# A nanobody against a DUF2845 domain-containing protein

Target, the DUF2845 domain-containing protein from Marinobacterium stanieri: MRLVTAVSTAILAAAVSLPATAASVRIDNKIISTGKPASELSSLGRRTYSEMGRVCKRPSNSSCSDSRSGWGRIYQFSKDGRSFTAHVYDGTIVYIKENR

Starting nanobody, numbered sequentially rather than by an antibody scheme: EVQLVESGGGLVQTGDSLRLSCAASGSIDSINEAAWFRQAPGKQRELVARVDTSGSIKYADFAKVRFTISRDTAKQTVYLQMSSLRPEDTAVYYCAVFDDWRNYWGQGTQVTVSS

In silico complex, binder last:
Amino acid sequence: MRLVTAVSTAILAAAVSLPATAASVRIDNKIISTGKPASELSSLGRRTYSEMGRVCKRPSNSSCSDSRSGWGRIYQFSKDGRSFTAHVYDGTIVYIKENR
Amino acid sequence: EVQLVESGGGLVQTGDSLRLSCAASGSIDSINEAAWFRQAPGKQRELVARVDTSGSIKYADFAKVRFTISRDTAKQTVYLQMSSLRPEDTAVYYCAVFDDWRNYWGQGTQVTVSS
């Protein structure tokens, strides 16, 4: 005679991933964020620098390995005494900050 | 919309020369920078040469003696003259054009150098 059946209640552990921290800047009532199309960079004013360079392939607020990098563009902008840096890969903003 | 069409690739022998062409079509106001890249099987894509509107040119180390980038602004065409080709130059060669905020890539042209 075998005792049957422990009903195991599986507690569903929702894996709470920390949300990816999107880097963003705010200007003229707009928020320009990583993950957005590069055309949104036109809101940052005059482009003061543009160079081809290796950048992260995906939105990142930190450095990435060479295998996660590719050929993109590095920009700087100036508007109303403020200055910004942005990187673009494959048409997408992958890094953005306001310079001090 | 801009499309880039590469041509001039093919199978050649060691020591041969090839001229790659990249023609831009569509509405493009200006080409701020043009470049050639290459990608060999199992390798990352690497810069070969680039040129900007001022005529400033930069070559990768492997390219600066044997390859010449040039452009014809009237035809919106960018060239890569390759000479003294070697088997290690075997790769897909990609044209890239940068116009303001937009980056355009061609689909690539195969260059194969036999020994």

Every structure and effect here is a computed prediction, with no binding measurements behind it.

## CDR3 and the target's strands

Q: What would you expect A96->V/N103->D to do to binding strength, if anything?

A: Strengthen it, by prediction, and this variant becomes the parent sequence. In CDR3, position 96 makes no lasting contact either way. N103 grazes the target's R73, while D103 lightly touches W71, G72 and R73. An acid near arginine may outweigh the loss of binder D100's backbone hydrogen bond to target Y75, but neither mutation is tested alone.

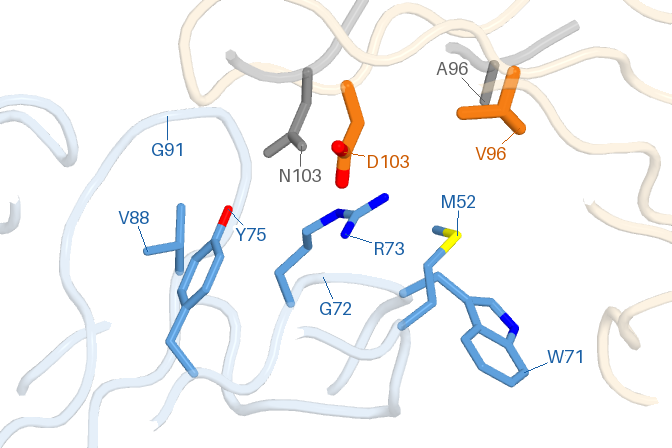
A96->V/N103->D near target M52, W71 and R73, with old side chains gray, new ones orange and target residues blue. These views use one predicted model apiece and draw its polar contacts as dashes; the text counts only contacts that most of the models share.

Q: After R102->Y/D103->E, does the nanobody bind more or less avidly?

A: Less avidly, the model suggests, so the parent sequence stays. R102 lies lightly against the target's D90 and G91, and D103 against R73. Removing a positive charge near D90 or lengthening the acid could be responsible, but the variant's placement is too uncertain to tell.

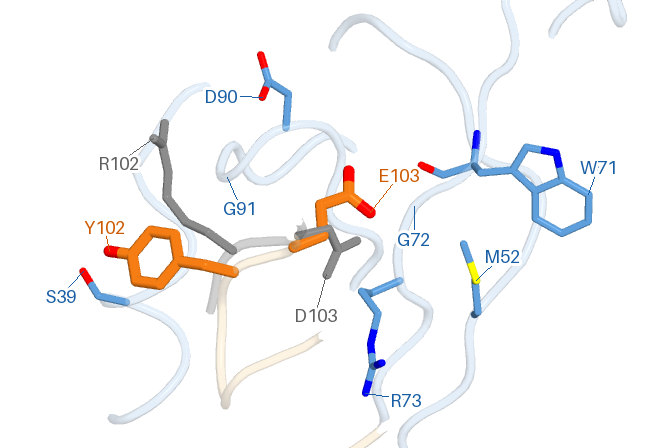
R102->Y/D103->E with target R73, D90 and G91.

Q: Does F98->Y reduce affinity for the target?

A: No, predicted affinity rises, and the mutation is kept. F98 in CDR3 rests against the target's M52 and R73. Tyrosine gives up M52, stays against R73 and hydrogen bonds to R47 and Y75, so its added hydroxyl plausibly explains the gain.

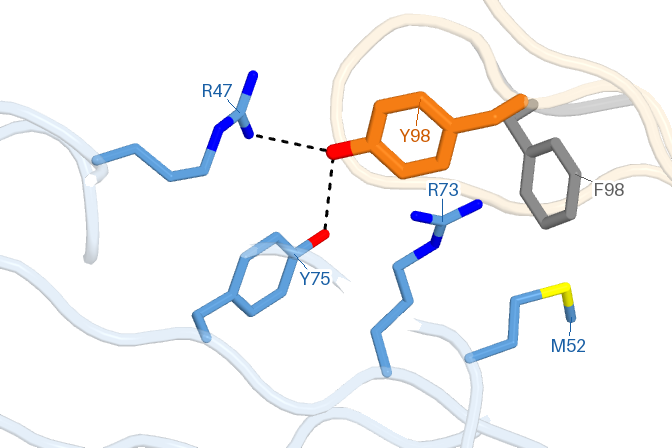
F98->Y among target R47, M52, R73 and Y75.

## The CDR3 tip and neighboring loops

Q: How would you expect Y98->L/W101->Y to affect binding?

A: It is predicted to weaken it greatly. Leucine cannot make Y98's side-chain hydrogen bonds. W101 nestles between the target's helix (A38, S39, L41, S42) and strand residues Y75 and F77, a site that a smaller ring may fill less well. No dependable complex emerges, and the two effects cannot be separated.

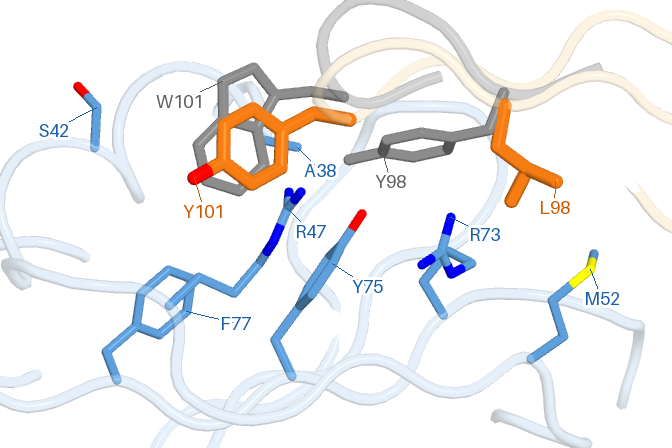
Y98->L/W101->Y with target A38, S42, R73, Y75 and F77.

Q: With D100->S/W101->Y, is binding tighter or looser?

A: Much looser, by prediction. The binder's D100 has no stable contact in the parent sequence, whereas W101 has an extensive one. That makes the ring change the likelier cause, although the model cannot place this variant reliably.

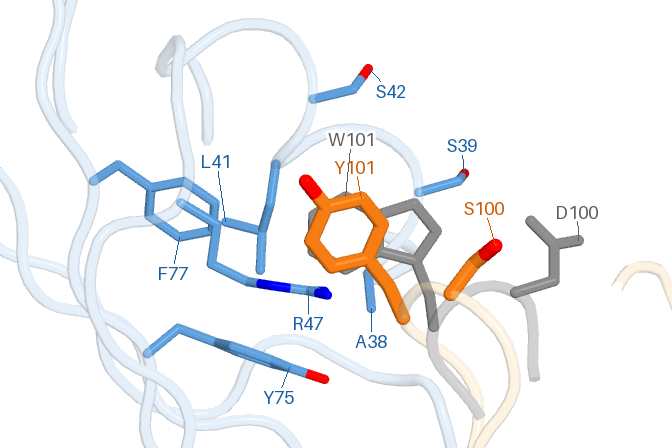
D100->S/W101->Y beside target L41, R47, Y75 and F77.

Q: Does D29->S/W101->Y lower affinity?

A: Yes, computed affinity falls sharply. D29 in CDR1 has no regular partner on the target, and the binding arrangement again becomes uncertain. Suspicion falls on the recurring loss of tryptophan.

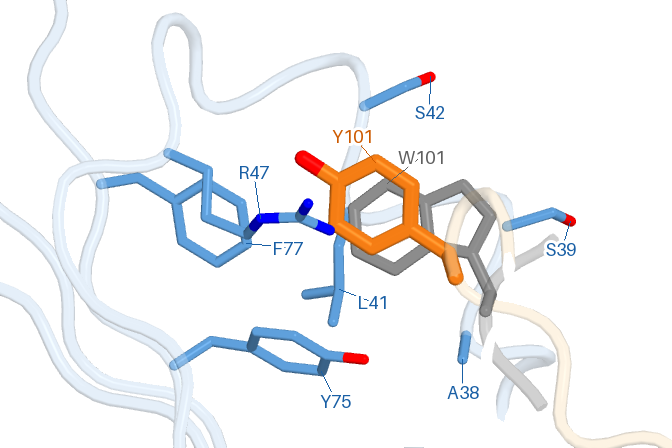
W101->Y near target A38, L41, Y75 and F77.

Q: What should T53->R/Y98->L do to binding strength?

A: Weaken it, according to the model. T53 in CDR2 has no lasting contact, but arginine there brings a positive charge close to the target's R47. L98 still leans on target R73, without the hydrogen bonds to R47 and Y75. Repulsion, lost bonds or both could contribute.

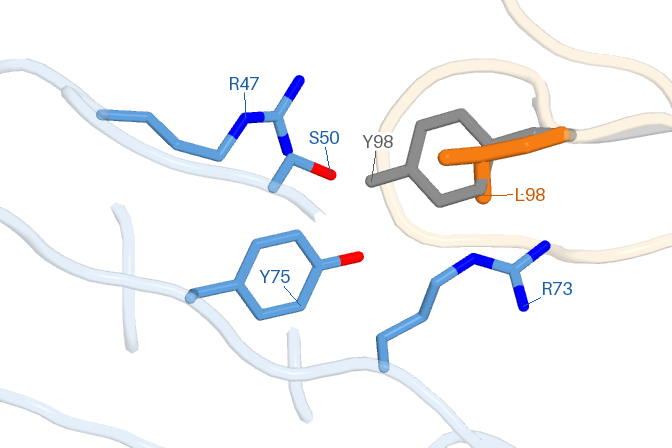
Y98->L with target R47, S50, R73 and Y75.

Q: After W101->Y alone, does the nanobody bind more or less avidly?

A: Far less avidly, the prediction says. Tryptophan bridges the target's helix and its Y75 and F77, while the tyrosine variant finds no convincing position. In this parent sequence, that one mutation is enough to explain the earlier losses involving it.

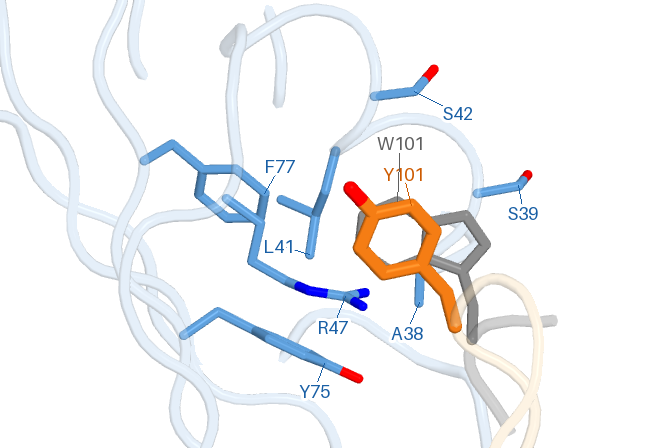
W101->Y between target A38, L41, S42, Y75 and F77.

Q: Does S54->D/Y98->L reduce affinity?

A: No, modelled affinity increases, and this becomes the parent sequence. Position 54 in CDR2 has no persistent contact before or after. L98 keeps its contact with target R73 but loses tyrosine's hydrogen bonds. Elsewhere, binder E33 gains a salt bridge to target R47, and binder R102 settles against target D90, hydrogen bonding to its backbone. These gains may compensate, though neither mutation can take sole credit.

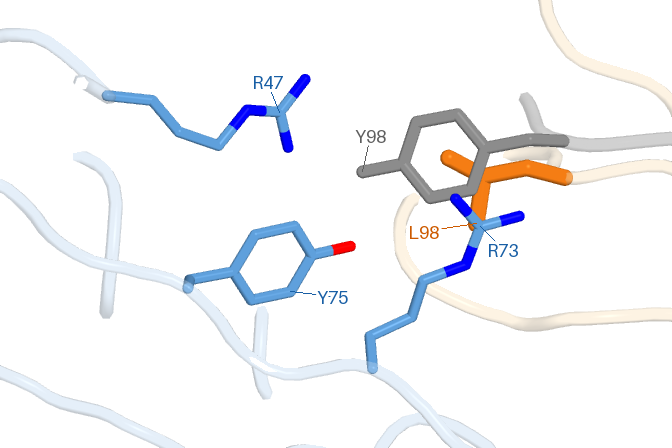
Y98->L beside target R47, R73 and Y75.

Q: What effect on binding would you expect from T53->R/W101->Y?

A: A large predicted weakening. The binder's T53 still has no firm contact, and W101 still lies against target A38, S39, L41, Y75 and F77. The variant cannot be positioned with confidence, echoing the earlier tryptophan replacements, though arginine may add its own cost.

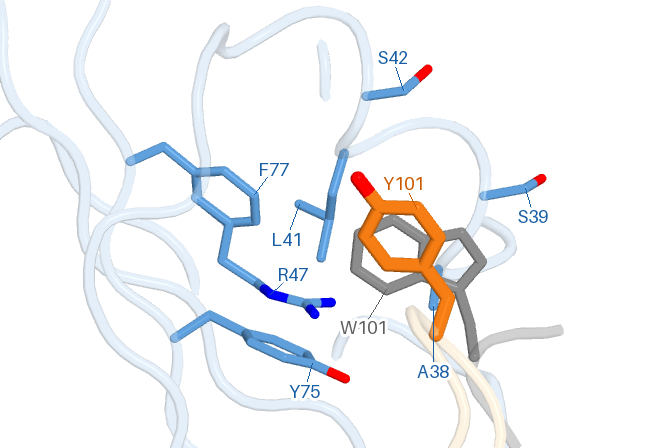
W101->Y with target A38, S39, L41, Y75 and F77.

Q: Does N32->K/W101->Y make binding more or less avid?

A: Much less avid, as computed. N32 in CDR1 has no stable contact to lose, so the smaller ring at 101 is again the main suspect. With no reliable complex, lysine's own effect remains unknown.

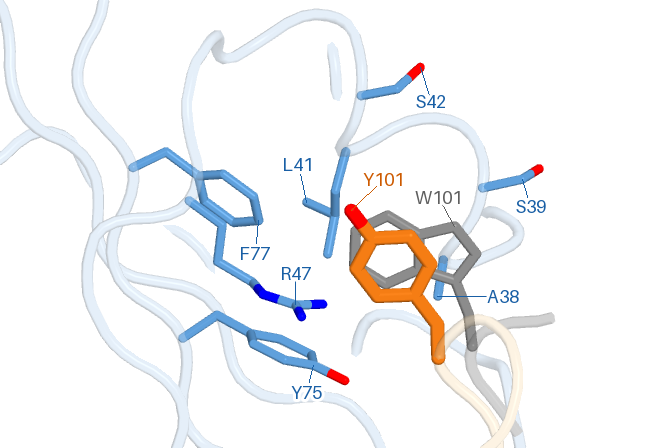
W101->Y near target L41, S42, Y75 and F77.

Q: Does T53->R alone lower affinity?

A: Yes, predicted affinity drops steeply. Neither residue makes a lasting contact here, so direct contacts do not explain it. Binder Q44 gains a hydrogen bond to target R54, while the E33 bridge to target R47 disappears, as do R102's packing and backbone bond with target D90. The effect may be indirect, and it hints that arginine also hurt T53->R/Y98->L.

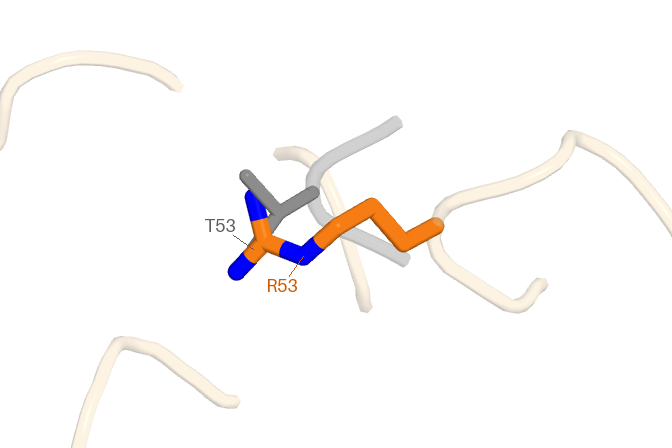
T53->R, with no target residue close enough to be drawn.

## Around the target's R73 and D90

Q: What would you expect E33->D/R102->N to do to binding?

A: Weaken it greatly, by prediction. E33 in CDR1 forms salt bridges with target R47 and R73, and R102 forms one with D90. Aspartate may be too short, and asparagine has no charge. Either could matter, but the modelled complex is too doubtful to show which.

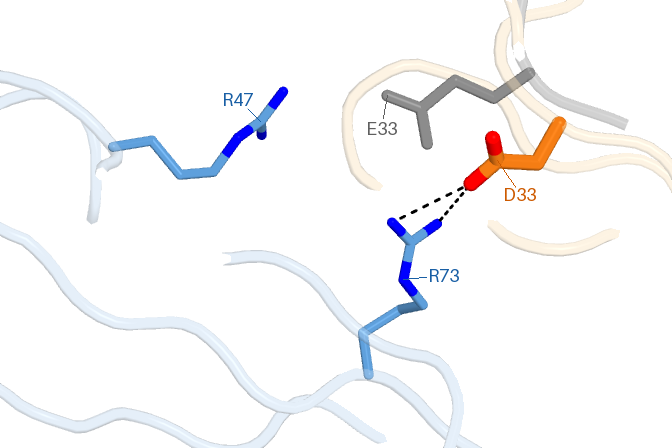
E33->D with target R47 and R73.

Q: After R50->N/D103->N, is binding more or less avid?

A: Less avid, the model indicates. R50 in CDR2 hydrogen bonds to target S50 and pairs with E51, despite lying near the like-charged R73. N50 keeps none of these contacts. N103 trades D103's salt bridge to R73 for glancing contacts with M52, W71, G72 and R73. Binder V96 gains contact with M52, apparently too little to offset two lost charge pairs.

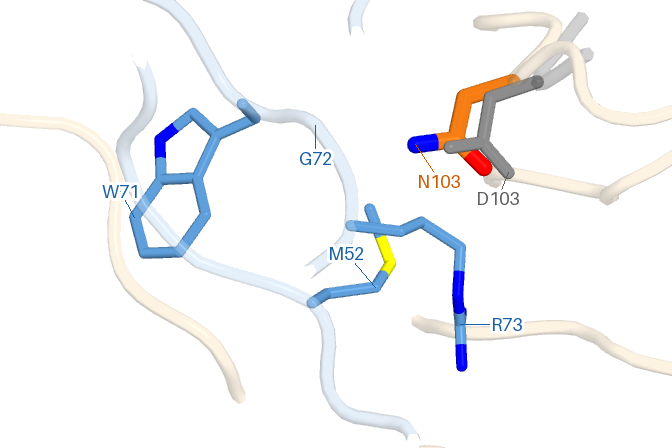
D103->N near target M52, W71, G72 and R73.

Q: Does R50->N/D103->W reduce affinity?

A: Yes, a large decrease is predicted. N50 now rests against target M52, and W103 against M52, G72 and R73, but both salt bridges are gone. Binder A35 and L47 gain contacts with M52 and W71 respectively, while F37 loses M52 and R102 loses its packing and backbone bond with D90. Compared with asparagine, the bulky ring at 103 seems to disturb the fit further.

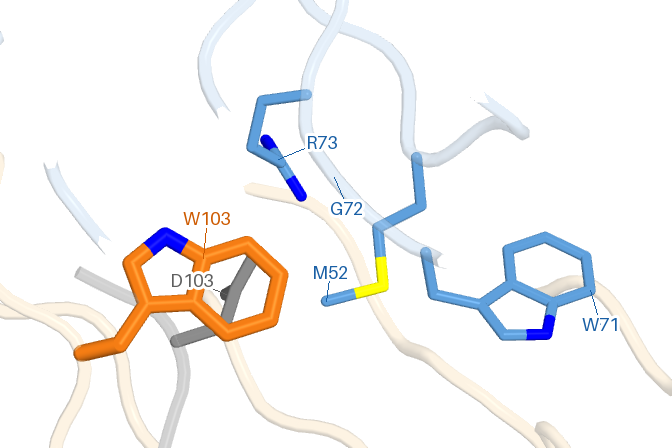
D103->W against target M52, G72 and R73.

Q: How should R102->S/D103->E affect binding strength?

A: The model expects much weaker binding and offers no trustworthy arrangement. Serine cannot reproduce R102's salt bridge to target D90. Glutamate keeps D103's charge but may sit less well against R73. As with R102->Y/D103->E, the two contributions remain entangled.

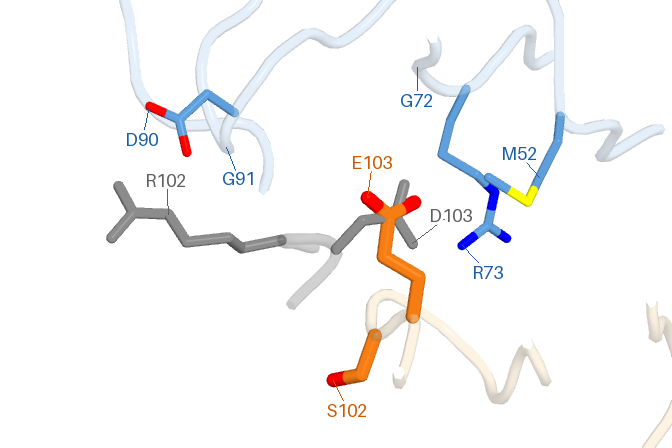
R102->S/D103->E with target R73, D90 and G91.

## CDR3 beside the target's helix

Q: After D99->F/W101->Y, does the nanobody bind more or less avidly?

A: More avidly, by prediction, and both mutations are kept. Y101 fits against target A38, L41, S42, Y75 and F77, losing tryptophan's S39 contact but adding a backbone hydrogen bond to Y75. Binder R102 gains contact with target G91, and W105 with M52. Binder R50 no longer crowds target R73, though the E33 bridge to R47 and R102's bond to the D90 backbone are lost.

Position 99 has no lasting contact as either residue. Since every other W101->Y variant fares poorly, F99 may reshape CDR3 so that tyrosine fits, but D99->F is never tested alone.

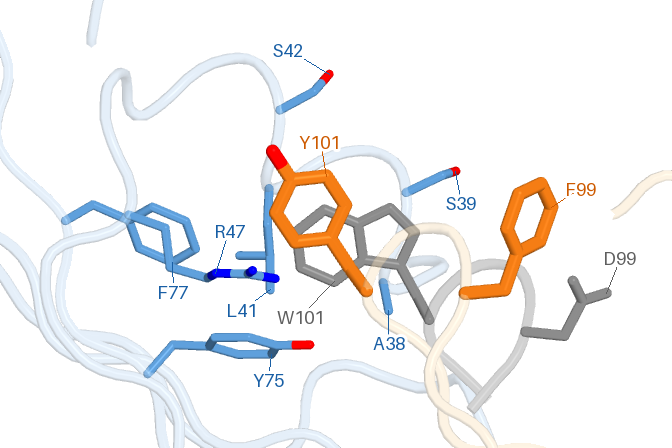
D99->F/W101->Y with target A38, L41, S42, Y75 and F77.

## The whole interface

The best design carries S54->D/A96->V/F98->L/D99->F/W101->Y/N103->D. It is predicted to bind far better than the starting nanobody, with a confidently modelled interface.

Final sequence: EVQLVESGGGLVQTGDSLRLSCAASGSIDSINEAAWFRQAPGKQRELVARVDTDGSIKYADFAKVRFTISRDTAKQTVYLQMSSLRPEDTAVYYCVVLFDYRDYWGQGTQVTVSS

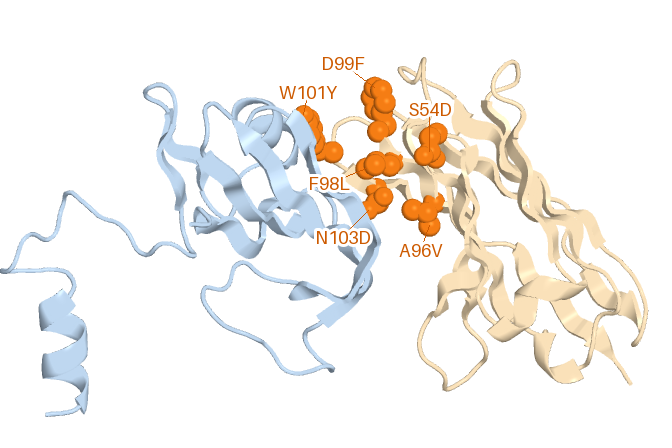
The final complex, with the target pale blue, the binder pale orange and side chains that differ from the start as orange spheres.

The predictions favor an aromatic residue at binder position 101, between the target's helix and its Y75 and F77. Tryptophan serves with D99, while tyrosine succeeds only alongside F99. Position 98 lies against target R73, where tyrosine improves on phenylalanine and leucine does well in company with D54.

They also favor complementary charges: binder E33 and D103 for target R73, binder R50 for E51, and binder R102 for D90. These positions are only changed in pairs, so their individual worth is uncertain. Nonpolar side chains at binder F37, V96 and W105 cover the target's M52, with F37 and W105 also meeting W71.

The predictions argue against arginine at binder position 53, tyrosine at 101 without F99, and trading the charge pairs for neutral or bulky side chains.